# Tuning a minibinder against a Streptomyces PqqD family chaperone

The target is a PqqD family chaperone from Streptomyces, involved in lasso peptide biosynthesis. The sequence used here may be one domain of it.

Target sequence: MTMTLRPGVVTADTEYGMALLDQNSGEYFTLNPTAALIVRTLLDGTSRQQAVTTLTDRYDVTAEQVQEDITRILQELHAARLLAA

Starting minibinder, 71 residues: SEYRAYLLKFALELLYEGYTEEEAEEIMRKVLKENEDDFPDPPEEVYDAMEWTIKKIYENRERSKELFKRN

Predicted starting complex, target first:
């Protein structure tokens, strides 16, 4: 499954994570480094399971915690109207 | 298009380096003017996008919406 942002959402990698600017609304959002890694990984077309493996290999977190984090960030992106249908 | 991502990244770098909004606009305008032929849109549209981007970044530097604030 490939996560896709809505047309008009612009992203930039930053020293502190990722910035997202919705050009339709003018709303500006930030992601901390952990959330940015999740989003970048999913945008690249990586599976949810591979994203879990990547994060557990890099951080001292459980697979269950990473799964919950992925679910929450997807919910927040959806609520912010940043995801394509 | 892709140049709008460039504008966002450029404006954010200037913000984090401590430039004022006015200084950032001056710096970016000079760079864009020197490279007008590199953009797919008319210069006026590129300058409008630059000014809009700088305004949004600087207005929200203290009130940006951080998604996923836990951890």
């Amino acid at each position: 499954m490939t996560m896709t942002l809505r047309p008009g959402v612009v992203t930039a990698d930053t020293e502190y994570g990722m910035a997202l600017l919705d050009q339709n609304s003018g709303e500006y959002f930030t992601l901390n480094p952990t959330a940015a890694l999740i989003v970048r990984t999913l945008l690249d077309g990586t599976s949810r399971q591979q994203a879990v493996t990547t994060l557990t290999d890099r951080y001292d977190v459980t697979a269950e915690q990473v799964q919950e984090d992925i679910t929450r960030i997807l919910q927040e992106l959806h609520a912010a109207r940043l995801l394509a249908a | 298009s892709e140049y709008r991502a460039y504008l966002l990244k450029f404006a954010l770098e200037l913000l984090y380096e401590g430039y004022t909004e006015e200084e950032a606009e001056e710096i970016m305008r000079k760079v864009l003017k020197e490279n007008e032929d590199d953009f797919p849109d008319p210069p006026e549209e590129v300058y409008d996008a630059m000014e809009w981007t700088i305004k949004k970044i600087y207005e929200n530097r203290e009130r940006s919406k951080e998604l996923f604030k836990r951890n």

The site spans the target's strands and neighboring helices. The binder's first helix lies along target residues Val10 to Tyr16, and its third helix covers target Leu21, Gln23, Gly26 and Tyr28. The binder's tail, a C-terminal loop, pairs its backbone with target Tyr28 and Thr30, then reaches the target helix bearing Asp69, Arg72, Ile73 and Glu76.

Each trial makes one or more swaps in the template, meaning the best binder so far. All structures and binding effects described here are computed predictions rather than laboratory measurements.

## Trial 1: Ala5Val + Asn60Asp

The prediction places Ala5Val + Asn60Asp far below the template. Binder Ala5, in the first helix, grazes target Val10 and Thr11, while binder Asn60, in the third, rests on target Tyr28. The variant has no reliable pose. Branched valine may crowd the strand, or aspartate's charge may suit its surroundings poorly, but the pairing hides which matters.

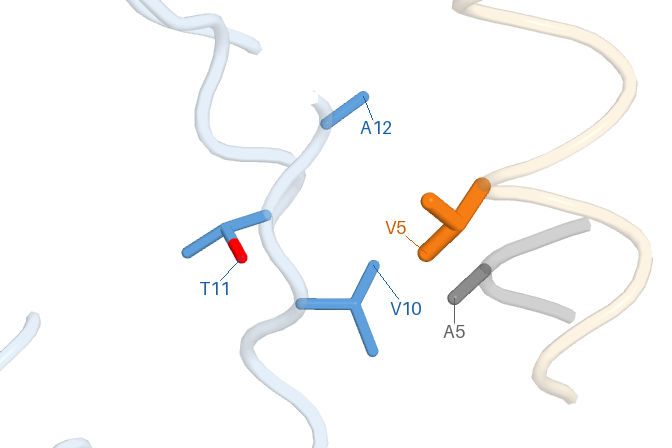
Ala5Val, with the old side chain in gray, the new one in orange, and target Val10, Thr11 and Ala12 in blue. Dashes in these pictures mark polar contacts in a single prediction; the description keeps to bonds found in a majority of the models.

## Trial 2: Asn71Ser

Frankly, Asn71Ser looks like a wash for predicted binding. The binder's last residue only brushes target Asn32, Gln65 and Asp69, and serine only brushes target Arg72. Elsewhere, binder Arg70 gains a salt bridge to target Asp69, while binder Ile57 leaves target Tyr28. The starting design remains the template.

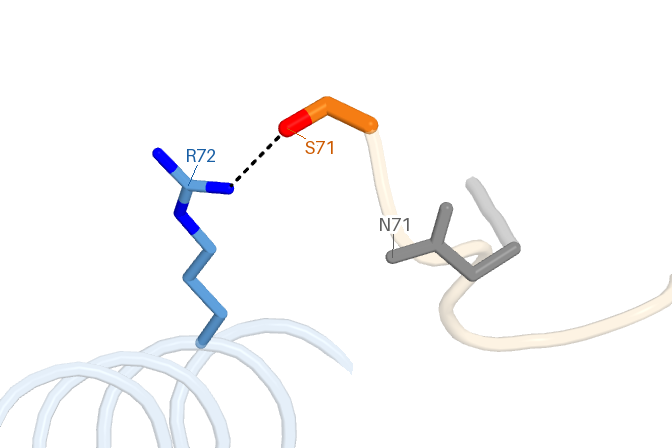
Asn71Ser beside target Arg72, with the old binder laid onto the new pose.

## Trial 3: Thr53Phe + Lys65Trp

According to the structural model, Thr53Phe + Lys65Trp leaves binding about the same. In the binder's third helix, phenylalanine settles against target Leu21, which threonine hardly reaches. In the tail, tryptophan keeps contact with target Phe29 and Thr30 but loses lysine's salt bridge to target Glu27 and the backbone bond to target Tyr28. New polar contacts elsewhere, to target Gly26, Asn32 and Asp69, may help offset those losses. Neither swap is kept.

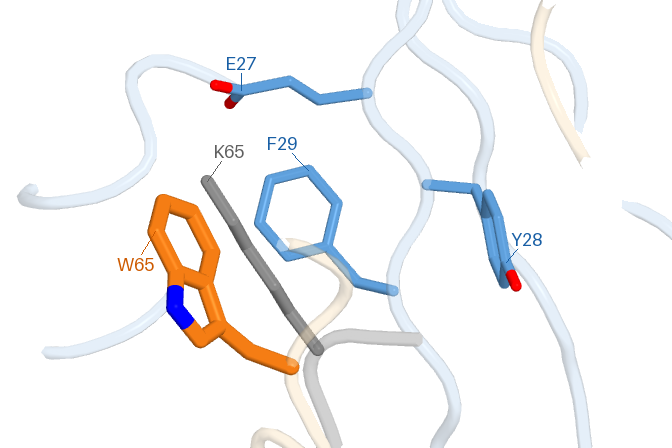
Lys65Trp with target Glu27, Tyr28 and Phe29.

## Trial 4: Arg70Asp

The predicted change in binding for Arg70Asp is essentially none. Arginine in the binder's tail sits near the like charge of target Arg72. Aspartate removes that pairing and hydrogen-bonds to target Asn32, as does the backbone of binder Phe68. The chemistry looks favorable, so the contacts do not explain the flat result. The template stays.

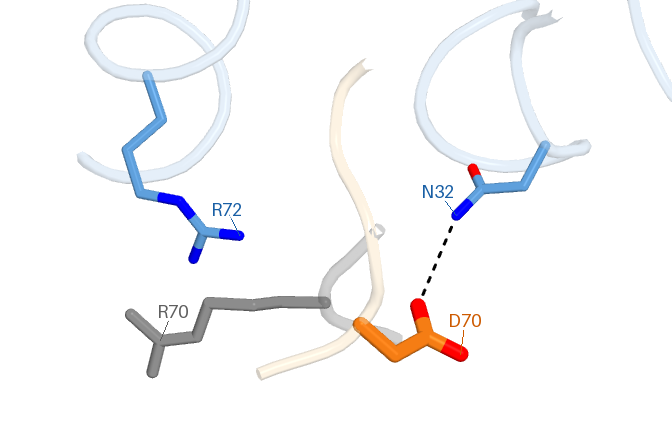
Arg70Asp with target Asn32 and Arg72.

## Trial 5: Arg4Val

Modelled engagement of the target holds steady with Arg4Val. Near the start of the binder's first helix, arginine leans on target Gln23, whereas valine meets target Val10. One modest contact apparently substitutes for another, and the swap is dropped.

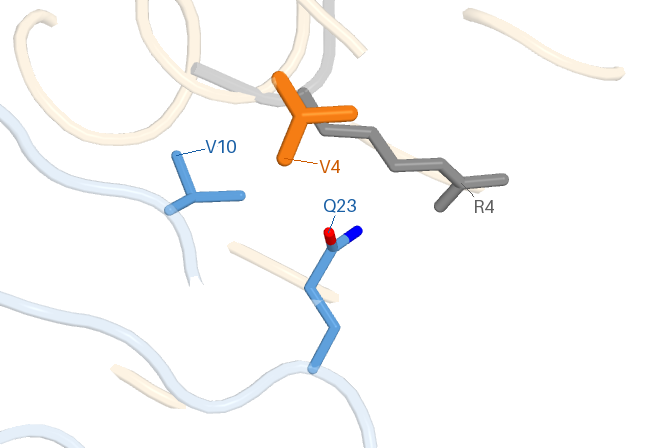
Arg4Val with target Val10 and Gln23.

## Trial 6: Lys9Arg + Leu67Ile

The calculation puts Lys9Arg + Leu67Ile level with the template. In the first helix, binder Lys9 hydrogen-bonds to the backbone of target Asp13, which arginine merely skims. In the tail, isoleucine retains leucine's contacts with target Phe29, Thr30 and Leu31 and adds target Glu76 and Leu77. Binder Arg70 also bridges to target Asp69. Gains and losses may cancel, or all may be minor. Neither swap is retained.

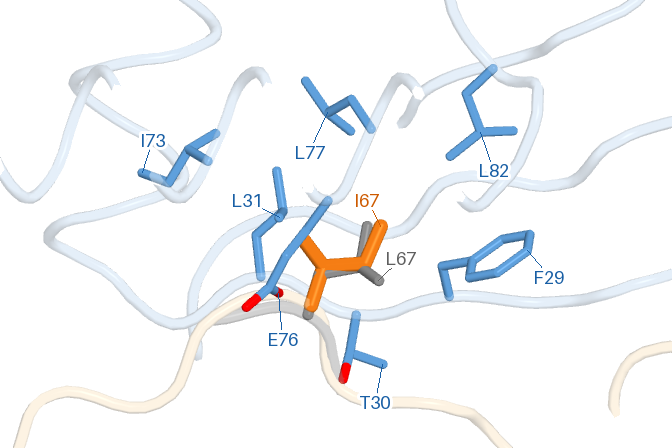
Leu67Ile among target Phe29, Thr30, Leu31, Ile73, Glu76, Leu77 and Leu82.

## Trial 7: Arg4Glu

In plain terms, Arg4Glu looks like a draw in the prediction. Like valine, glutamate trades contact with target Gln23 for target Val10. Positive, neutral and negative side chains fare alike, suggesting that charge matters little at binder position 4. The template is unchanged.

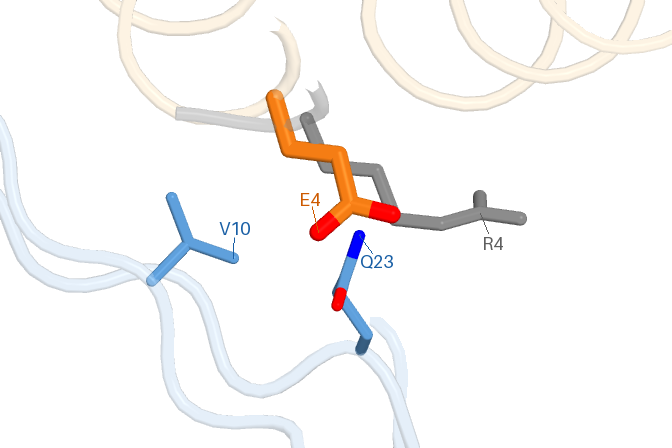
Arg4Glu with target Val10 and Gln23.

## Trial 8: Phe68Asn

The model indicates that Phe68Asn increases binding. Phenylalanine in the binder's tail lies against target Ala35, Asp69, Arg72 and Ile73. Asparagine covers less surface but hydrogen-bonds to target Arg72, keeping the contact with target Ile73 and the backbone's bond to target Glu76.

Farther away, binder Leu8 reaches target Ala19 and binder Asn60 bonds to the backbone of target Gly26, while binder Tyr16 parts from target Tyr16. The gain could thus be local or come from a shifted fit. This variant becomes the template.

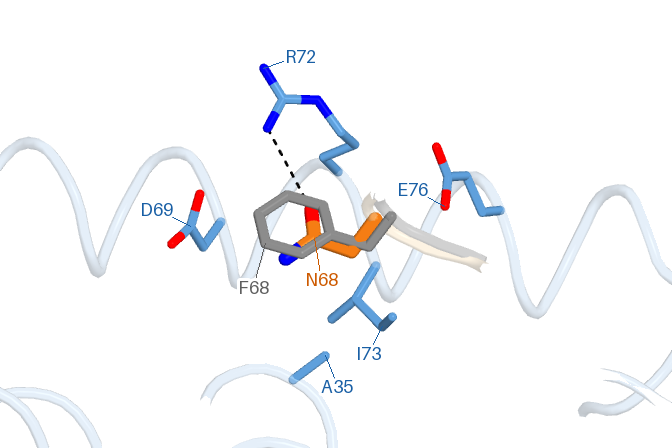
Phe68Asn with target Ala35, Asp69, Arg72, Ile73 and Glu76.

## Trial 9: Asn60Gln

For Asn60Gln, the computed change in binding is a large increase. Binder Asn60 already rests on target Tyr28 and bonds to the backbone of target Gly26. Glutamine does both and adds a hydrogen bond to the backbone of target Tyr28. Its extra methylene plausibly lets the amide, both a donor and an acceptor, reach both partners.

In the first helix, binder Lys9 regains its bond to target Asp13 and binder Tyr16 meets target Thr14 and Tyr16, though binder Leu8 loses target Ala19. Gln60 joins Asn68 in the template.

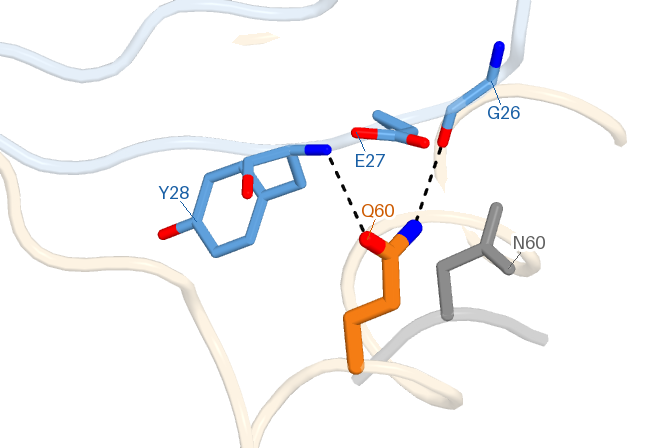
Asn60Gln with target Gly26, Glu27 and Tyr28.

## Trial 10: Ala5Tyr

Predicted engagement falls sharply with Ala5Tyr. Binder Ala5 lightly touches target Val10, Thr11 and Ala12, and with tyrosine no dependable pose emerges. Together with the variant containing Ala5Val, this suggests that the helix runs too close to the strand to admit a larger residue. Alanine stays.

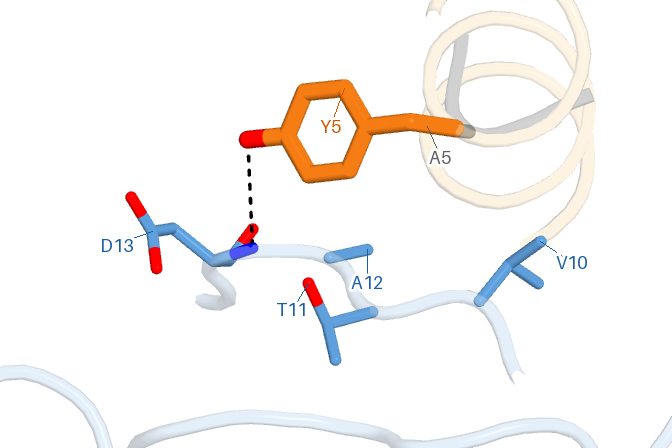
Ala5Tyr with target Val10, Thr11, Ala12 and Asp13.

## Trial 11: Val31Glu

Val31Glu ranks alongside the template in predicted binding. The position lies in the binder's second helix, where neither residue makes lasting contact with the target. The added charge presumably has no partner across the interface, and the swap is set aside.

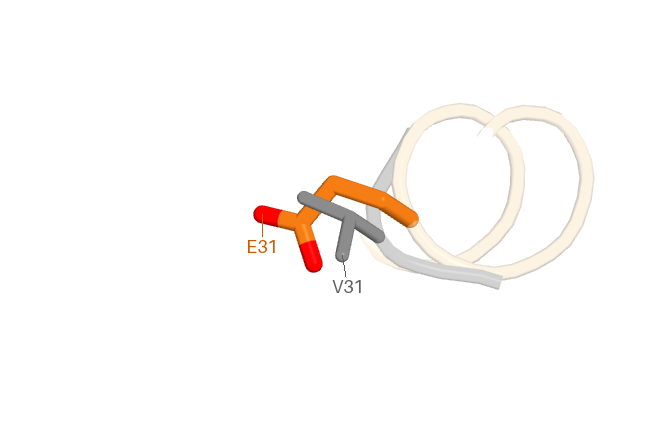
Val31Glu, with no target residue close enough to be drawn.

## Trial 12: Lys65Phe

Honestly, Lys65Phe looks like a big step backward in the prediction. Binder Lys65 forms a salt bridge with target Glu27, lies against target Phe29 and pairs its backbone with target Thr30. Phenylalanine loses the bridge, keeps the rest and adds target Leu31, Ile73, Glu76 and Leu77.

The first helix also shifts its contacts, gaining target Val10 and Ala19 through binder Arg4 and Leu8 but losing contacts with target Thr11, Asp13 and Thr14. More hydrophobic contact at one position need not improve the whole interface. Lysine stays.

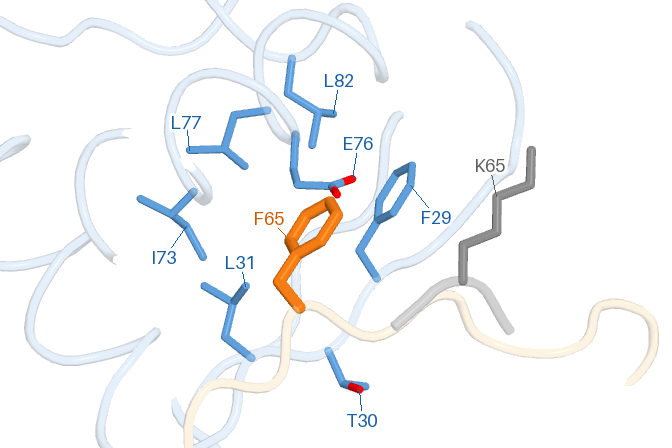
Lys65Phe near target Phe29, Leu31, Ile73, Glu76 and Leu77, with the old binder laid onto the new pose.

## Trial 13: Lys65Met

In the structural model, Lys65Met greatly decreases binding. Methionine still touches target Phe29, but the bridge to target Glu27 disappears, as do the backbone bonds from binder positions 65 and 67 to target Thr30. Binder Ser64 and Asn68 lose contact with target Tyr28 and Asp69, respectively.

Lysine, which is retained, may help align the tail. Yet the variant containing Lys65Trp loses the same bridge without penalty, on an earlier template and with a second swap, so the bridge alone cannot explain every result.

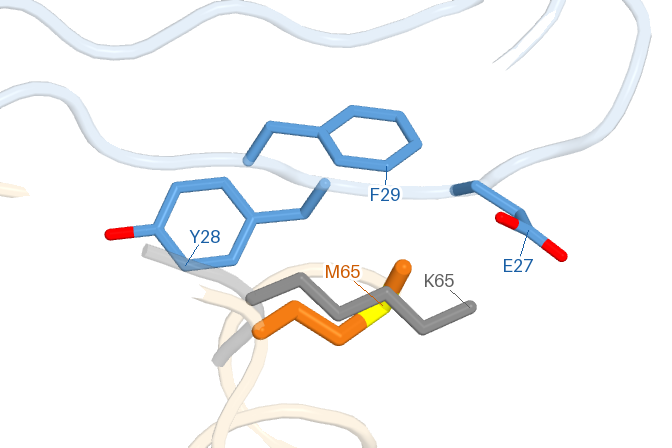
Lys65Met with target Glu27, Tyr28 and Phe29.

## Trial 14: Leu12Lys + Arg70Leu

The expected change in binding for Leu12Lys + Arg70Leu is a large decrease. Binder Leu12, in the first helix, sits against target Tyr28. In this template, binder Arg70 bridges to target Asp69 while lying near target Arg72. The variant cannot be placed with confidence and is discarded. Burying lysine's charge is a likely culprit, since position 70 tolerates aspartate in trial 4, but neither swap is tested alone.

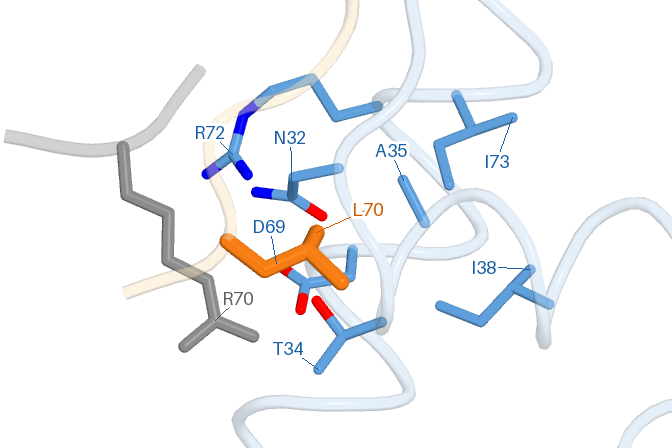
Arg70Leu near target Asn32, Ala35, Asp69, Arg72 and Ile73, with the variant laid onto the earlier design's pose.

## Trial 15: Arg4Lys + Ser64Pro

Computed engagement strengthens with Arg4Lys + Ser64Pro. Binder Arg4 only skims target Val10 and Gln23 in this template, whereas lysine settles onto Gln23. In the tail, proline keeps serine's contact with target Tyr28 and adds target Thr30. Its ring restricts the backbone and may steady the tail for strand pairing, though neither swap can claim the gain alone. Both enter the template.

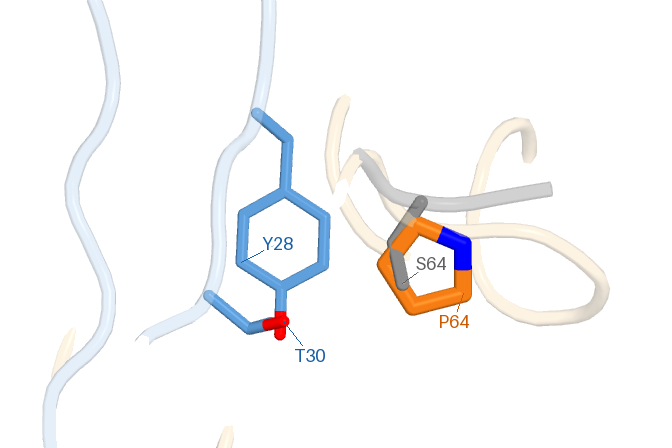
Ser64Pro with target Tyr28 and Thr30.

## Trial 16: Asn68Phe

The prediction sets Asn68Phe level with the template. Restoring phenylalanine to the tail trades the hydrogen bond to target Arg72 for broader packing against target Ala35, Asp69 and Arg72. Asparagine's advantage in trial 8 therefore seems to depend on the rest of the binder. Asn68 stays in the template.

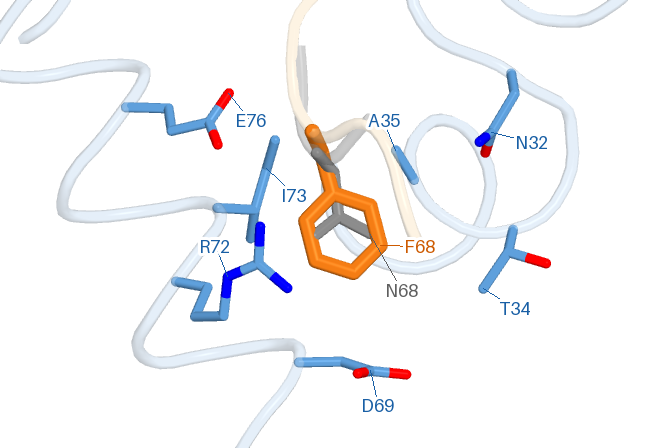
Asn68Phe with target Asn32, Thr34, Ala35, Asp69, Arg72, Ile73 and Glu76.

## Trial 17: Glu2Asp + Asn68Phe

Glu2Asp + Asn68Phe frankly looks like a wash in the model. Binder position 2, in the first helix, has no persistent target contact with either acid, and Phe68 repeats the packing of the previous trial. The result fits a nearly even exchange at position 68, and neither swap is adopted.

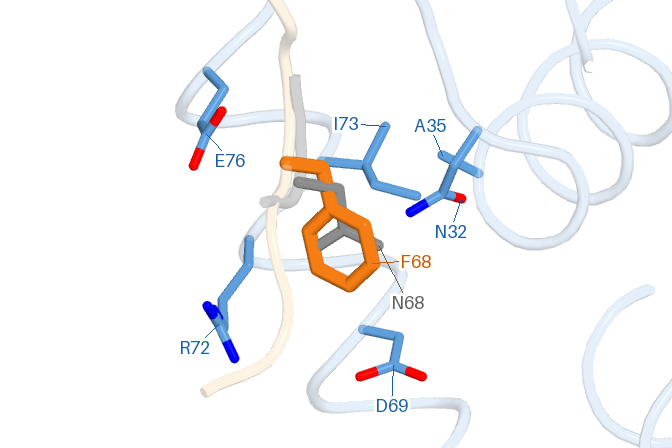
Asn68Phe with target Asn32, Ala35, Asp69, Arg72, Ile73 and Glu76.

## Trial 18: Lys30Glu

According to the model, Lys30Glu leaves binding essentially unaffected. Neither side chain holds a target contact from this spot in the binder's second helix, which probably explains why even a charge reversal matters so little. The template stands.

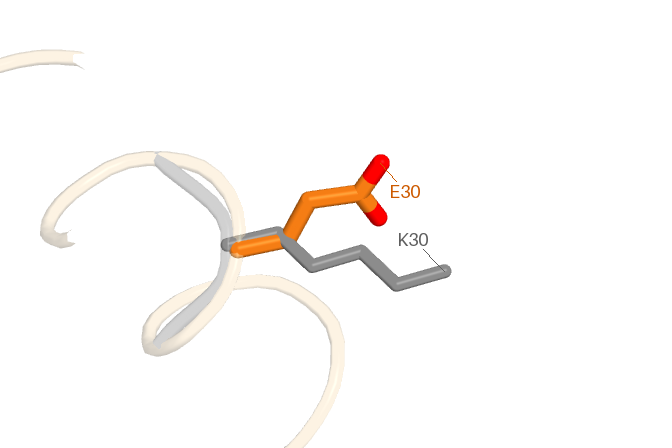
Lys30Glu, with no target residue near enough to be shown.

## Trial 19: Asp41Glu

The computed change in binding for Asp41Glu is negligible. The swap lengthens an acidic side chain in a binder loop that has no stable target contact before or after. Binder Lys9 loses its packing against target Ala12, at no evident cost. The swap is not kept.

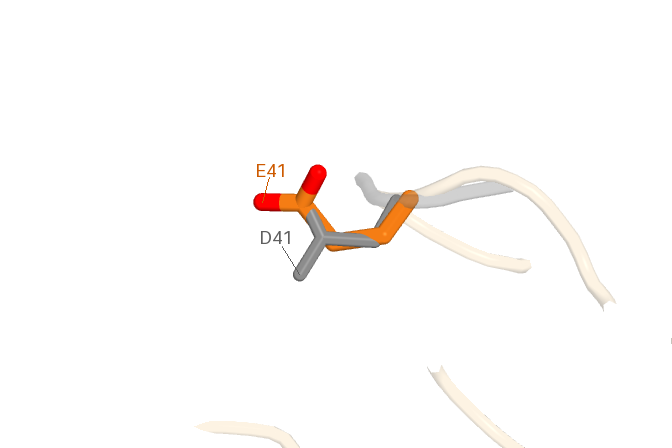
Asp41Glu, with no target residue close enough to appear.

## What this target wants from a binder

The best design carries Arg4Lys + Asn60Gln + Ser64Pro + Phe68Asn. Its predicted binding is far better than the starting design's, and its interface is modelled with confidence.

Final sequence: SEYKAYLLKFALELLYEGYTEEEAEEIMRKVLKENEDDFPDPPEEVYDAMEWTIKKIYEQRERPKELNKRN

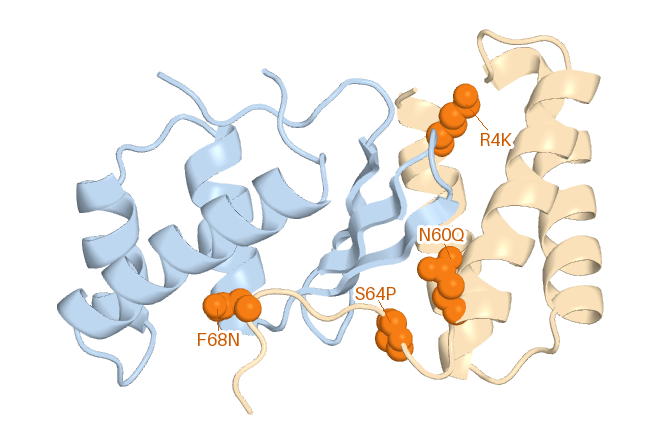
The whole final complex, with the target in pale blue, the binder in pale orange and the side chains that differ from the start as orange spheres.

The predictions favor hydrophobic cover over the target's strands: binder Leu8 on target Val10 to Ala12, binder Trp52 on target Leu21, and binder Leu12 and Ile57 on target Tyr28. These roles are inferred mainly from contacts. The clearest single preference is glutamine at binder position 60, whose amide reaches the backbone of target Gly26 and Tyr28.

In the binder's tail, the predictions favor backbone pairing with target Thr30, lysine at 65 facing target Glu27, and an aliphatic residue at 67 against target Phe29 and Leu31. Binder Pro64 and Lys4 are favored as a pair. Binder position 68 accepts asparagine or phenylalanine in the final background, while the swaps tried at binder positions 2, 30, 31, 41 and 71 offer little.

The predictions argue against bulk at binder position 5 and against phenylalanine or methionine at 65. More tentatively, because each comes with a second swap, they also disfavor lysine at 12 and aspartate at 60, both of which would bring a charge up against target Tyr28.